The target was a bacterial integrase core domain protein, possibly just one domain of it. Its site centered on a hydrophobic strand surface, bordered by loops offering backbone and side-chain hydrogen bonds. All structures and binding outcomes described here were computed, and none was measured.

Target sequence: MHKLGLKGIRRNKRKYSSYKGTIGKIAPNLIHRDFFAPMPNMKWHTDITEFHLNGEKLYLSPILDGCGGDIVAYSISKHPDMDLVMTMLDKAFVKETALNNCTFHTDQGCQYQNPQYQRALKLQGITQSMSRKGNSMDDV

Starting nanobody (VHH) sequence: QVQLQESGGGLVQPGGSLRLSCAASGTSSIFLLMGWYRQAPGKERELVASIFELGLASYAESVEGRFTISRDNVKNTLYLQMNSLKPEDTAMYYCRDEIRGSWGQGTQVTVSS

Predicted complex (target, then binder):
């Protein structure tokens, strides 16, 4: 509905703005080594990435596959809420249908503890995994 | 494994131009959020520009209007067009895959007065 009202306004030109370089919530994580998998759709992980554009915060929720670091799907929104993560899942489940041997890892964010999220994973046969807070050396 | 390799640096006079390239390999998937950073001697590495998959870009104030970030998703290559270069732009320039956390090795840009 609303997207039809936006179609054709003007597309194409890249917008620019003063950007203060605050993509600082994307941190290297030692868990990268633990998430590599020899085959696609065996290990997925996600984390919400905050970035700034035109003085606004945006949130990016990508699914990374442990085999080769491929991006399975992603969503973007002004709010780091359930809609952000559920849209991400909807896009992923359109593309991938044989996920009964997949482990999907996250932190302990409230979005991932939500029954709606957990039911969506269970319906696909996905095993949910969450990190625990490690010592300070394991955190970024 | 994602691998990033920068090129296109060099010595240039003030007011000149350079175009940096960052070739990305090691995955067939898209590069969702990419950035250019720079580090001058004795300084912290700082974000210069970033670009989202759909072409939406952001710039540091110090380079806005002079630098243009772009990408070619067919070649998996990130670009930084640097115009009106100043001595203050002298630094090692790095590309980064912001989602996977991968860095390139860097390419030196030197603007001599």
């Amino acid at each position: 509905m609303h997207k039809l009202g936006l179609k054709g306004i003007r597309r194409n030109k890249r917008k620019y703005s003063s950007y203060k370089g605050t993509i600082g919530k994307i941190a290297p994580n030692l868990i990268h080594r633990d998430f590599f998998a020899p085959m696609p759709n065996m290990k997925w992980h996600t984390d919400i990435t905050e970035f700034h554009l035109n003085g606004e915060k945006l949130y990016l929720s990508p699914i990374l596959d442990g085999c080769g670091g491929d991006i399975v799907a992603y969503s973007i929104s002004k709010h780091p809420d359930m809609d952000l993560v559920m849209t991400m899942l909807d896009k992923a489940f359109v593309k991938e249908t044989a996920l009964n041997n997949c482990t999907f890892h996250t932190d302990q964010g409230c979005q991932y503890q939500n029954p709606q999220y957990q039911r969506a994973l269970k319906l696909q046969g996905i095993t949910q995994s969450m990190s625990r807070k490690g010592n300070s050396m394991d955190d970024v | 494994q994602v691998q990033l390799q920068e090129s296109g640096g060099g010595l240039v006079q003030p007011g000149g131009s350079l175009r940096l390239s960052c070739a990305a390999s090691g995955t067939s998937s898209i590069f969702l959020l990419m950035g250019w950073y720079r580090q001058a001697p004795g300084k912290e590495r700082e974000l210069v520009a970033s670009i989202f998959e759909l072409g939406l870009a952001s710039y540091a104030e110090s380079v806005e209007g002079r630098f243009t970030i772009s990408r070619d998703n067919v070649k998996n290559t990130l670009y930084l067009q640097m115009n009106s270069l100043k001595p203050e732009d002298t630094a090692m320039y790095y590309c980064r895959d912001e989602i996977r956390g991968s860095w390139g090795q860097g390419t030196q840009v030197t603007v001599s007065s």

Numbering runs sequentially along each chain, without an antibody scheme. Initially, binder Leu32, Leu33, Phe52, Leu56 and Ile99 covered the hydrophobic surface, while Thr27, Ser29, Glu53 and Arg100 supplied hydrogen bonds. Each candidate was built from the best design so far, called the reference, and all mutations were in the binder.

## Candidate 1

Our calculations indicated that tyrosine in place of Ile30, with aspartate in place of Ser58, favored complex formation. In CDR2, Ser58 had only grazed target His52 and Leu53, whereas Asp58 packed against His52 and hydrogen-bonded to the backbone of target Asn54 and Gly55. A carboxylate suits exposed backbone amides. In CDR1, Tyr30 made firmer contact with target Ile71. The pose shifted, bringing binder Gln1 onto target Gly68 and Gly69 and separating binder Thr27 and Ser29 from target Asp70. Both mutations were carried forward, their individual contributions unresolved.

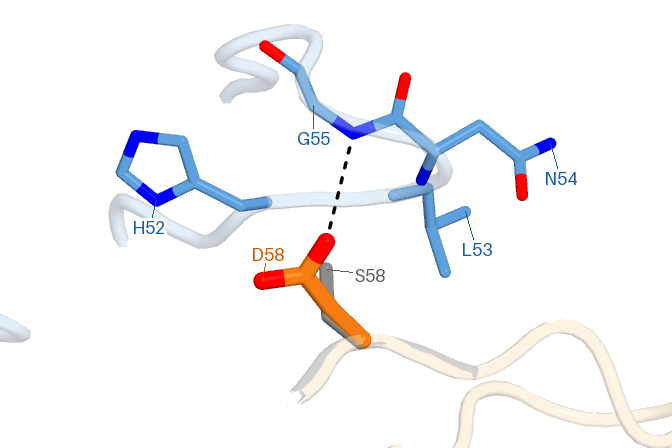
Aspartate (orange) in place of Ser58 (gray), with the old binder laid onto the new pose and target His52 through Gly55 in blue. The close-ups each come from a single predicted structure, whose polar contacts are dashed; the text follows the consensus of the predictions, so the two can differ.

## Candidate 2

Carrying tryptophan in place of Tyr30 and tyrosine in place of Asp58, the binder was predicted to bind far worse than the reference. No reliable pose emerged. Tyrosine removed the carboxylate that had engaged the backbone of target Asn54 and Gly55, and tryptophan may have been too bulky beside target Ile71.

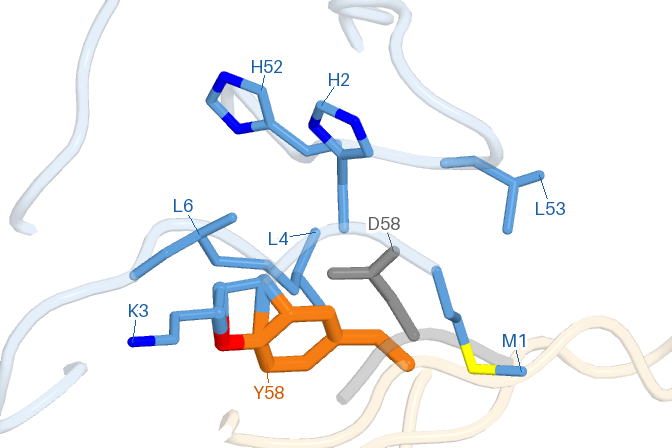
Tyrosine in place of Asp58, with target residues including His52 and Leu53.

## Candidate 3

The variant with proline in place of Thr27 and methionine in place of Asp58 was computed to be strongly affinity-lowering, and could not be placed with confidence. Thr27 had hydrogen-bonded to the backbone of target Gly68. Proline has no donor and methionine is a poor acceptor, so polar anchors on both target loops may have been lost.

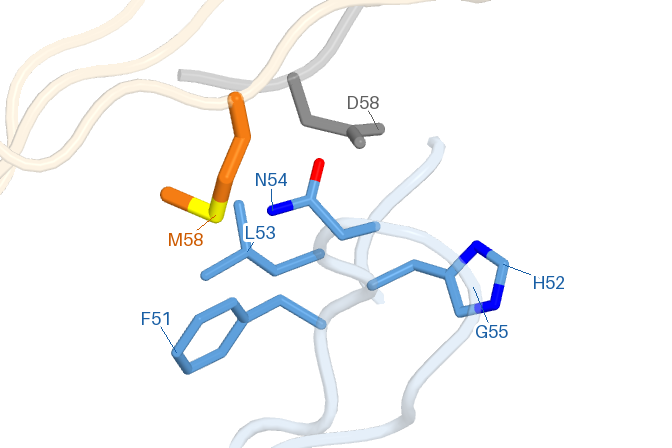
Methionine in place of Asp58, with target Phe51 through Gly55.

## Candidate 4

Modelling indicated that leucine in place of Met34, with serine in place of Asp58, strongly disfavored association. Met34 had no persistent target contact, which pointed toward the lost aspartate. However, the starting design had managed a defined pose with Ser58 and this candidate did not, so contacts explained the result only partly.

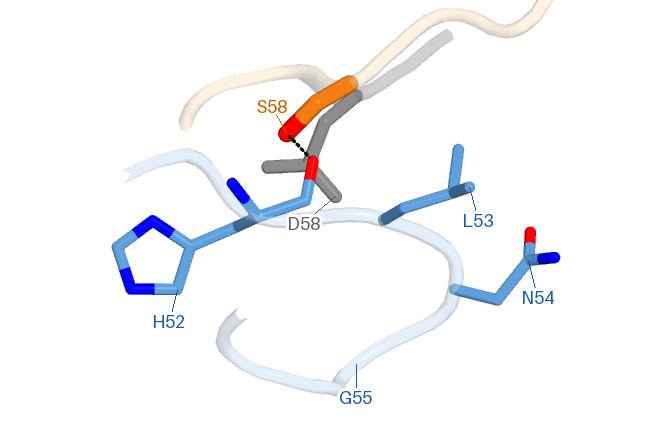
Serine in place of Asp58, with target His52 through Gly55.

## Candidate 5

With histidine in place of Leu33 and proline in place of Arg100, predicted binding was far weaker, and the pose was uncertain. Leu33 had rested on target Phe51 and Leu60, a greasy setting for polar histidine. Arg100 in CDR3 had lain against target Leu64 and Ile71 while hydrogen-bonding to the Gly69 backbone, a double role that proline probably could not fill.

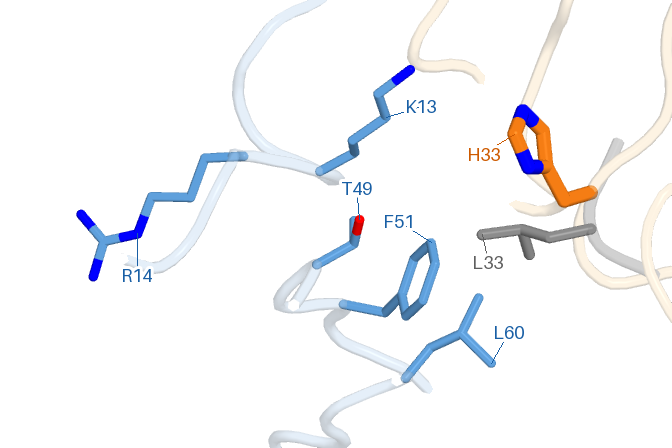
Histidine in place of Leu33, with target residues including Phe51 and Leu60.

## Candidate 6

Asparagine in place of Ser28, with aspartate in place of Phe52, was predicted to be strongly affinity-lowering. Ser28 had hydrogen-bonded to target Asp70, and Phe52 had covered target Phe51, Leu60 and Ile76. No dependable complex was obtained, but exchanging an aromatic ring for a charge on that nonpolar surface was a likely cost.

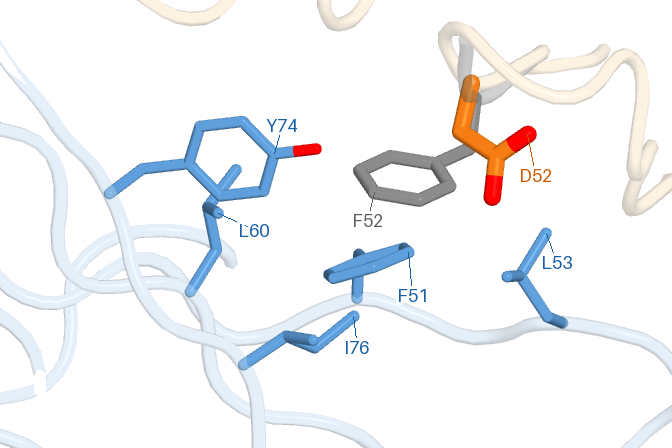
Aspartate in place of Phe52, laid onto the earlier pose, with target Phe51, Leu53, Leu60, Tyr74 and Ile76.

## Candidate 7

Our calculations indicated that phenylalanine in place of both Leu32 and Ile99 strongly disfavored complex formation. Leu32 had fitted against target Leu60, Ile71 and Tyr74, and binder Ile99 against target Leu60, Pro62 and Leu64. The pose became unreliable although hydrophobicity was retained, suggesting that this central patch could not accommodate both rigid rings.

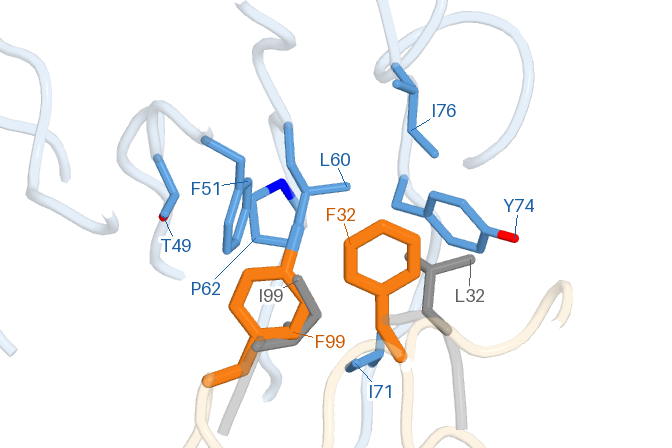
Phenylalanine in place of Leu32 and Ile99, with target residues including Leu60, Pro62, Ile71 and Tyr74.

## Candidate 8

Carrying tyrosine in place of Ser28 and phenylalanine in place of Leu32, the binder was expected to bind far worse, again without a settled pose. Phe32 was shared with the previous candidate, making crowding near target Leu60 plausible. Still, tyrosine could also have disrupted the hydrogen bond to target Asp70.

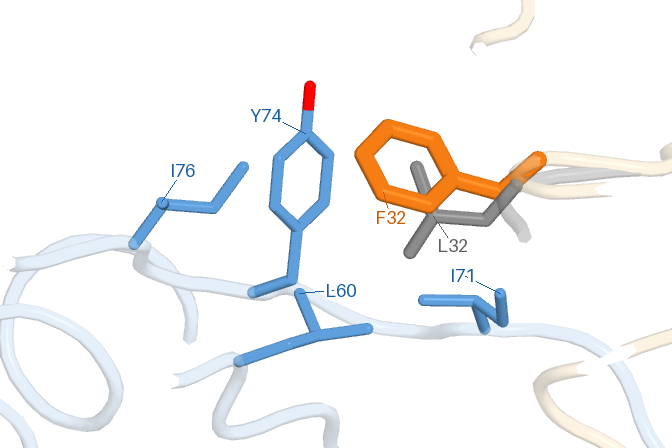
Phenylalanine in place of Leu32, with target Leu60, Ile71, Tyr74 and Ile76.

## Candidate 9

The variant with asparagine in place of Tyr30 and tryptophan in place of Leu33 was modelled as strongly affinity-lowering. Its placement was doubtful. Asparagine offered less surface to target Ile71, while tryptophan may have overfilled the space leucine had occupied beside target Phe51 and Leu60.

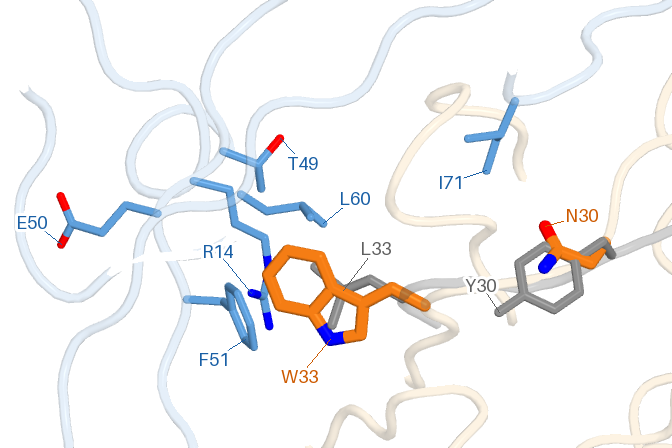
Tryptophan in place of Leu33 and asparagine in place of Tyr30, laid onto the earlier pose, with target residues including Phe51, Leu60 and Ile71.

## Candidate 10

In the calculations, phenylalanine in place of Leu56, with leucine in place of Ile99, strongly disfavored binding and left no trustworthy pose. Leu56 had leaned on target Leu53, where a ring may have been too large. Alternatively, leucine's different branching may have spoiled the fit against target Leu60, Pro62 and Leu64.

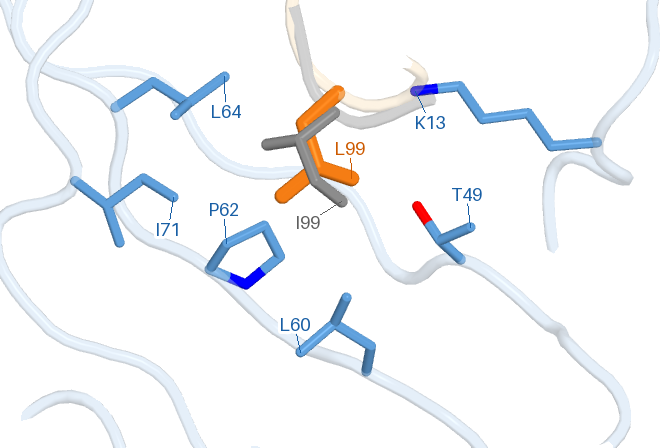
Leucine in place of Ile99, with target residues including Leu60, Pro62 and Leu64.

## Candidate 11

With aspartate in place of Leu54 and alanine in place of Leu56, the binder was predicted to bind better than the reference. Binder position 54 made no lasting contact before or after, and Ala56 still met target Leu53. The pose shifted, and binder Ala57 gained a backbone-to-backbone hydrogen bond with target Asn54, perhaps because its smaller neighbor allowed a closer approach. Binder Gln1 lost its loop contacts, and binder Phe52 left target Phe51. Both mutations entered the reference.

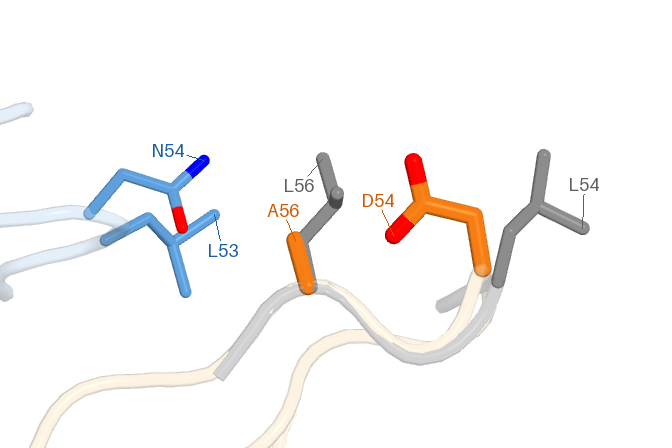
Alanine in place of Leu56 and aspartate in place of Leu54, with target Leu53 and Asn54.

## Candidate 12

Asparagine in place of Ser50, with serine in place of Phe52, was computed to be strongly affinity-lowering, and no clear pose remained. Ser50 had merely brushed target His52, whereas binder Phe52 had covered target Leu53, Tyr74 and Ile76. Losing the ring was the likelier cause, consistent with candidate 6.

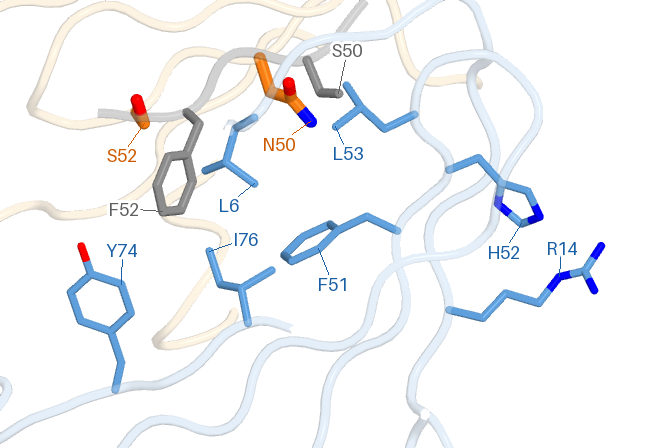
Serine in place of Phe52 and asparagine in place of Ser50, with target residues including His52, Leu53, Tyr74 and Ile76.

## Candidate 13

Our calculations indicated that threonine in place of Ser28, with isoleucine in place of Leu33, disfavored complex formation. Ser28 had by now only skimmed the target, while Thr28 hydrogen-bonded to target Asp70. Ile33 kept contact with target Phe51, but the pose moved, breaking the hydrogen bonds from binder Glu53 to target Tyr74 and from binder Ala57 to target Asn54. These losses apparently outweighed new packing on target Phe51 and Ile71.

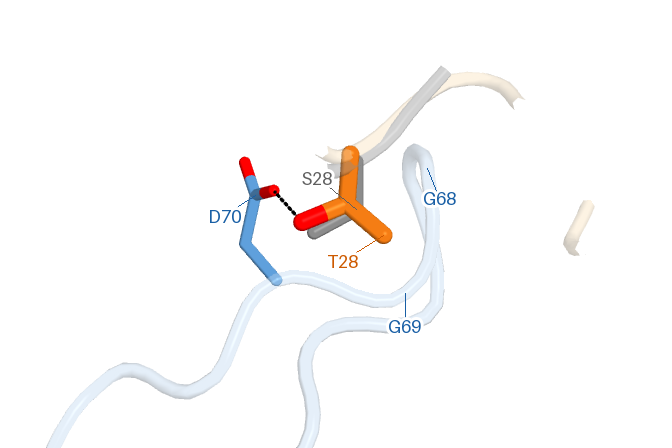
Threonine in place of Ser28, with target Gly68, Gly69 and Asp70.

## Candidate 14

Carrying phenylalanine in place of Glu53 and glutamate in place of Asp58, the binder was predicted to bind far worse, with no credible pose. Phenylalanine's side chain could not maintain the hydrogen bond to target Tyr74. Glutamate preserved the charge at position 58, but its extra methylene may have misaligned it with the target backbone.

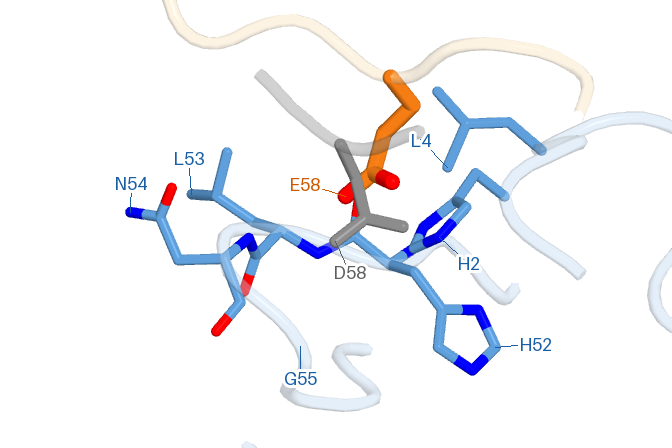
Glutamate in place of Asp58, with target residues including His52 through Gly55.

## Candidate 15

The variant with threonine in place of Ala57 and alanine in place of Asp58 was modelled as affinity-lowering. In a shifted pose, both residues made only glancing contacts around target Leu53. Their hydrogen bonds to the backbone of target Asn54 and Gly55 were gone, which probably accounted for the decline.

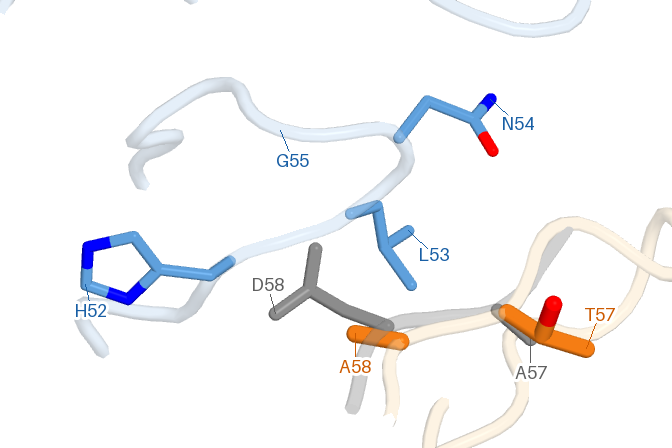
Alanine in place of Asp58 and threonine in place of Ala57, with target His52 through Gly55.

## Candidate 16

Modelling indicated that asparagine in place of both Thr27 and Leu33 strongly disfavored association, leaving the pose unresolved. Asparagine may not have reproduced threonine's hydrogen bond to target Gly68, and an amide was probably a poor substitute for leucine against target Phe51.

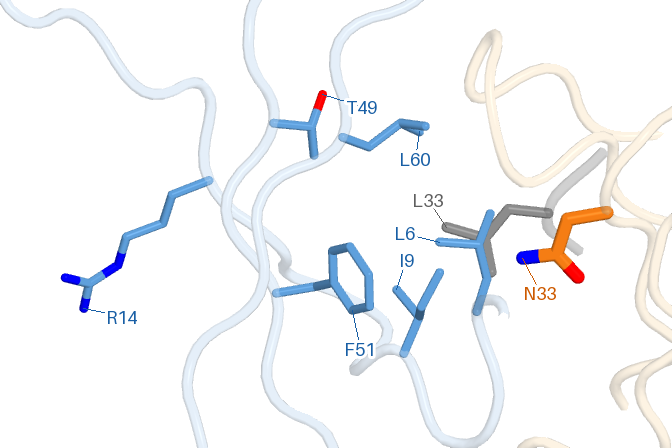
Asparagine in place of Leu33, with target residues including Phe51 and Leu60.

## Candidate 17

With threonine in place of Ser28 and leucine in place of Met34, the binder was predicted to bind better than the reference, and both mutations were kept. Thr28 turned a marginal contact into a hydrogen bond with target Asp70. Leu34, like methionine, had no consistent target contact, though an indirect contribution remained possible. Both had appeared in unfavorable pairs, casting suspicion on their earlier partners, Ile33 and Ser58.

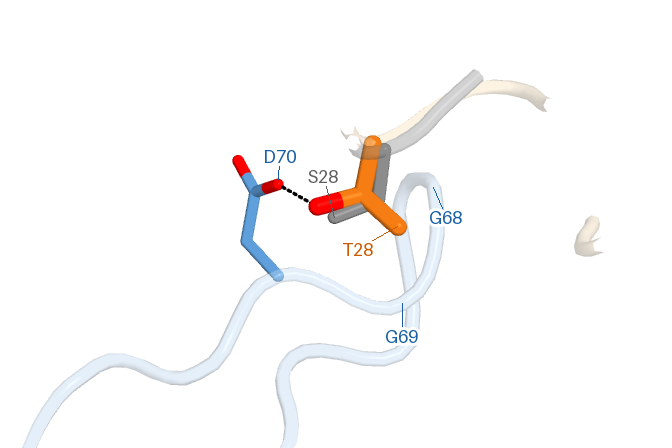
Threonine in place of Ser28, with target Gly68, Gly69 and Asp70.

## The resulting design

Candidate 17 was the best overall. It was predicted to bind far better than the starting nanobody, with moderate confidence in the modelled interface.

Final sequence: QVQLQESGGGLVQPGGSLRLSCAASGTTSYFLLLGWYRQAPGKERELVASIFEDGAADYAESVEGRFTISRDNVKNTLYLQMNSLKPEDTAMYYCRDEIRGSWGQGTQVTVSS

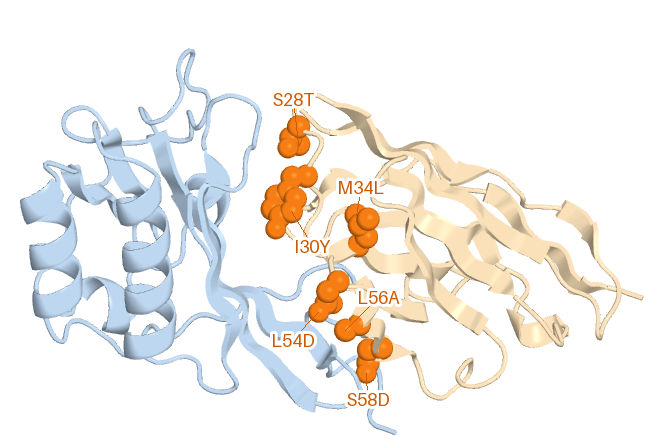
The whole final complex, with the target pale blue, the binder pale orange and side chains differing from the start as orange spheres.

Since mutations came in pairs, preferences at single positions were inferences. The predictions favored a closely fitted hydrophobic center: binder Leu32 and Ile99 around target Leu60, binder Leu33 on target Phe51, and aromatic binder Phe52 over target Leu53, Tyr74 and Ile76. Binder Tyr30 added packing on target Ile71, and a small Ala56 sufficed against target Leu53.

Around that center, they favored polar anchors. Binder Asp58 and the Ala57 backbone held the target loop at Asn54 and Gly55, while binder Thr27, Thr28 and Arg100 held target Gly68 through Asp70. Binder Glu53 hydrogen-bonded to target Tyr74, and in the final model target Arg14 packed against binder Leu47 and formed a salt bridge with binder Glu98.

The predictions argued against larger rings or altered branching at binder positions 32, 33 and 99, polar residues at 33 or 52, proline at 27 or 100, and every tested replacement of Asp58.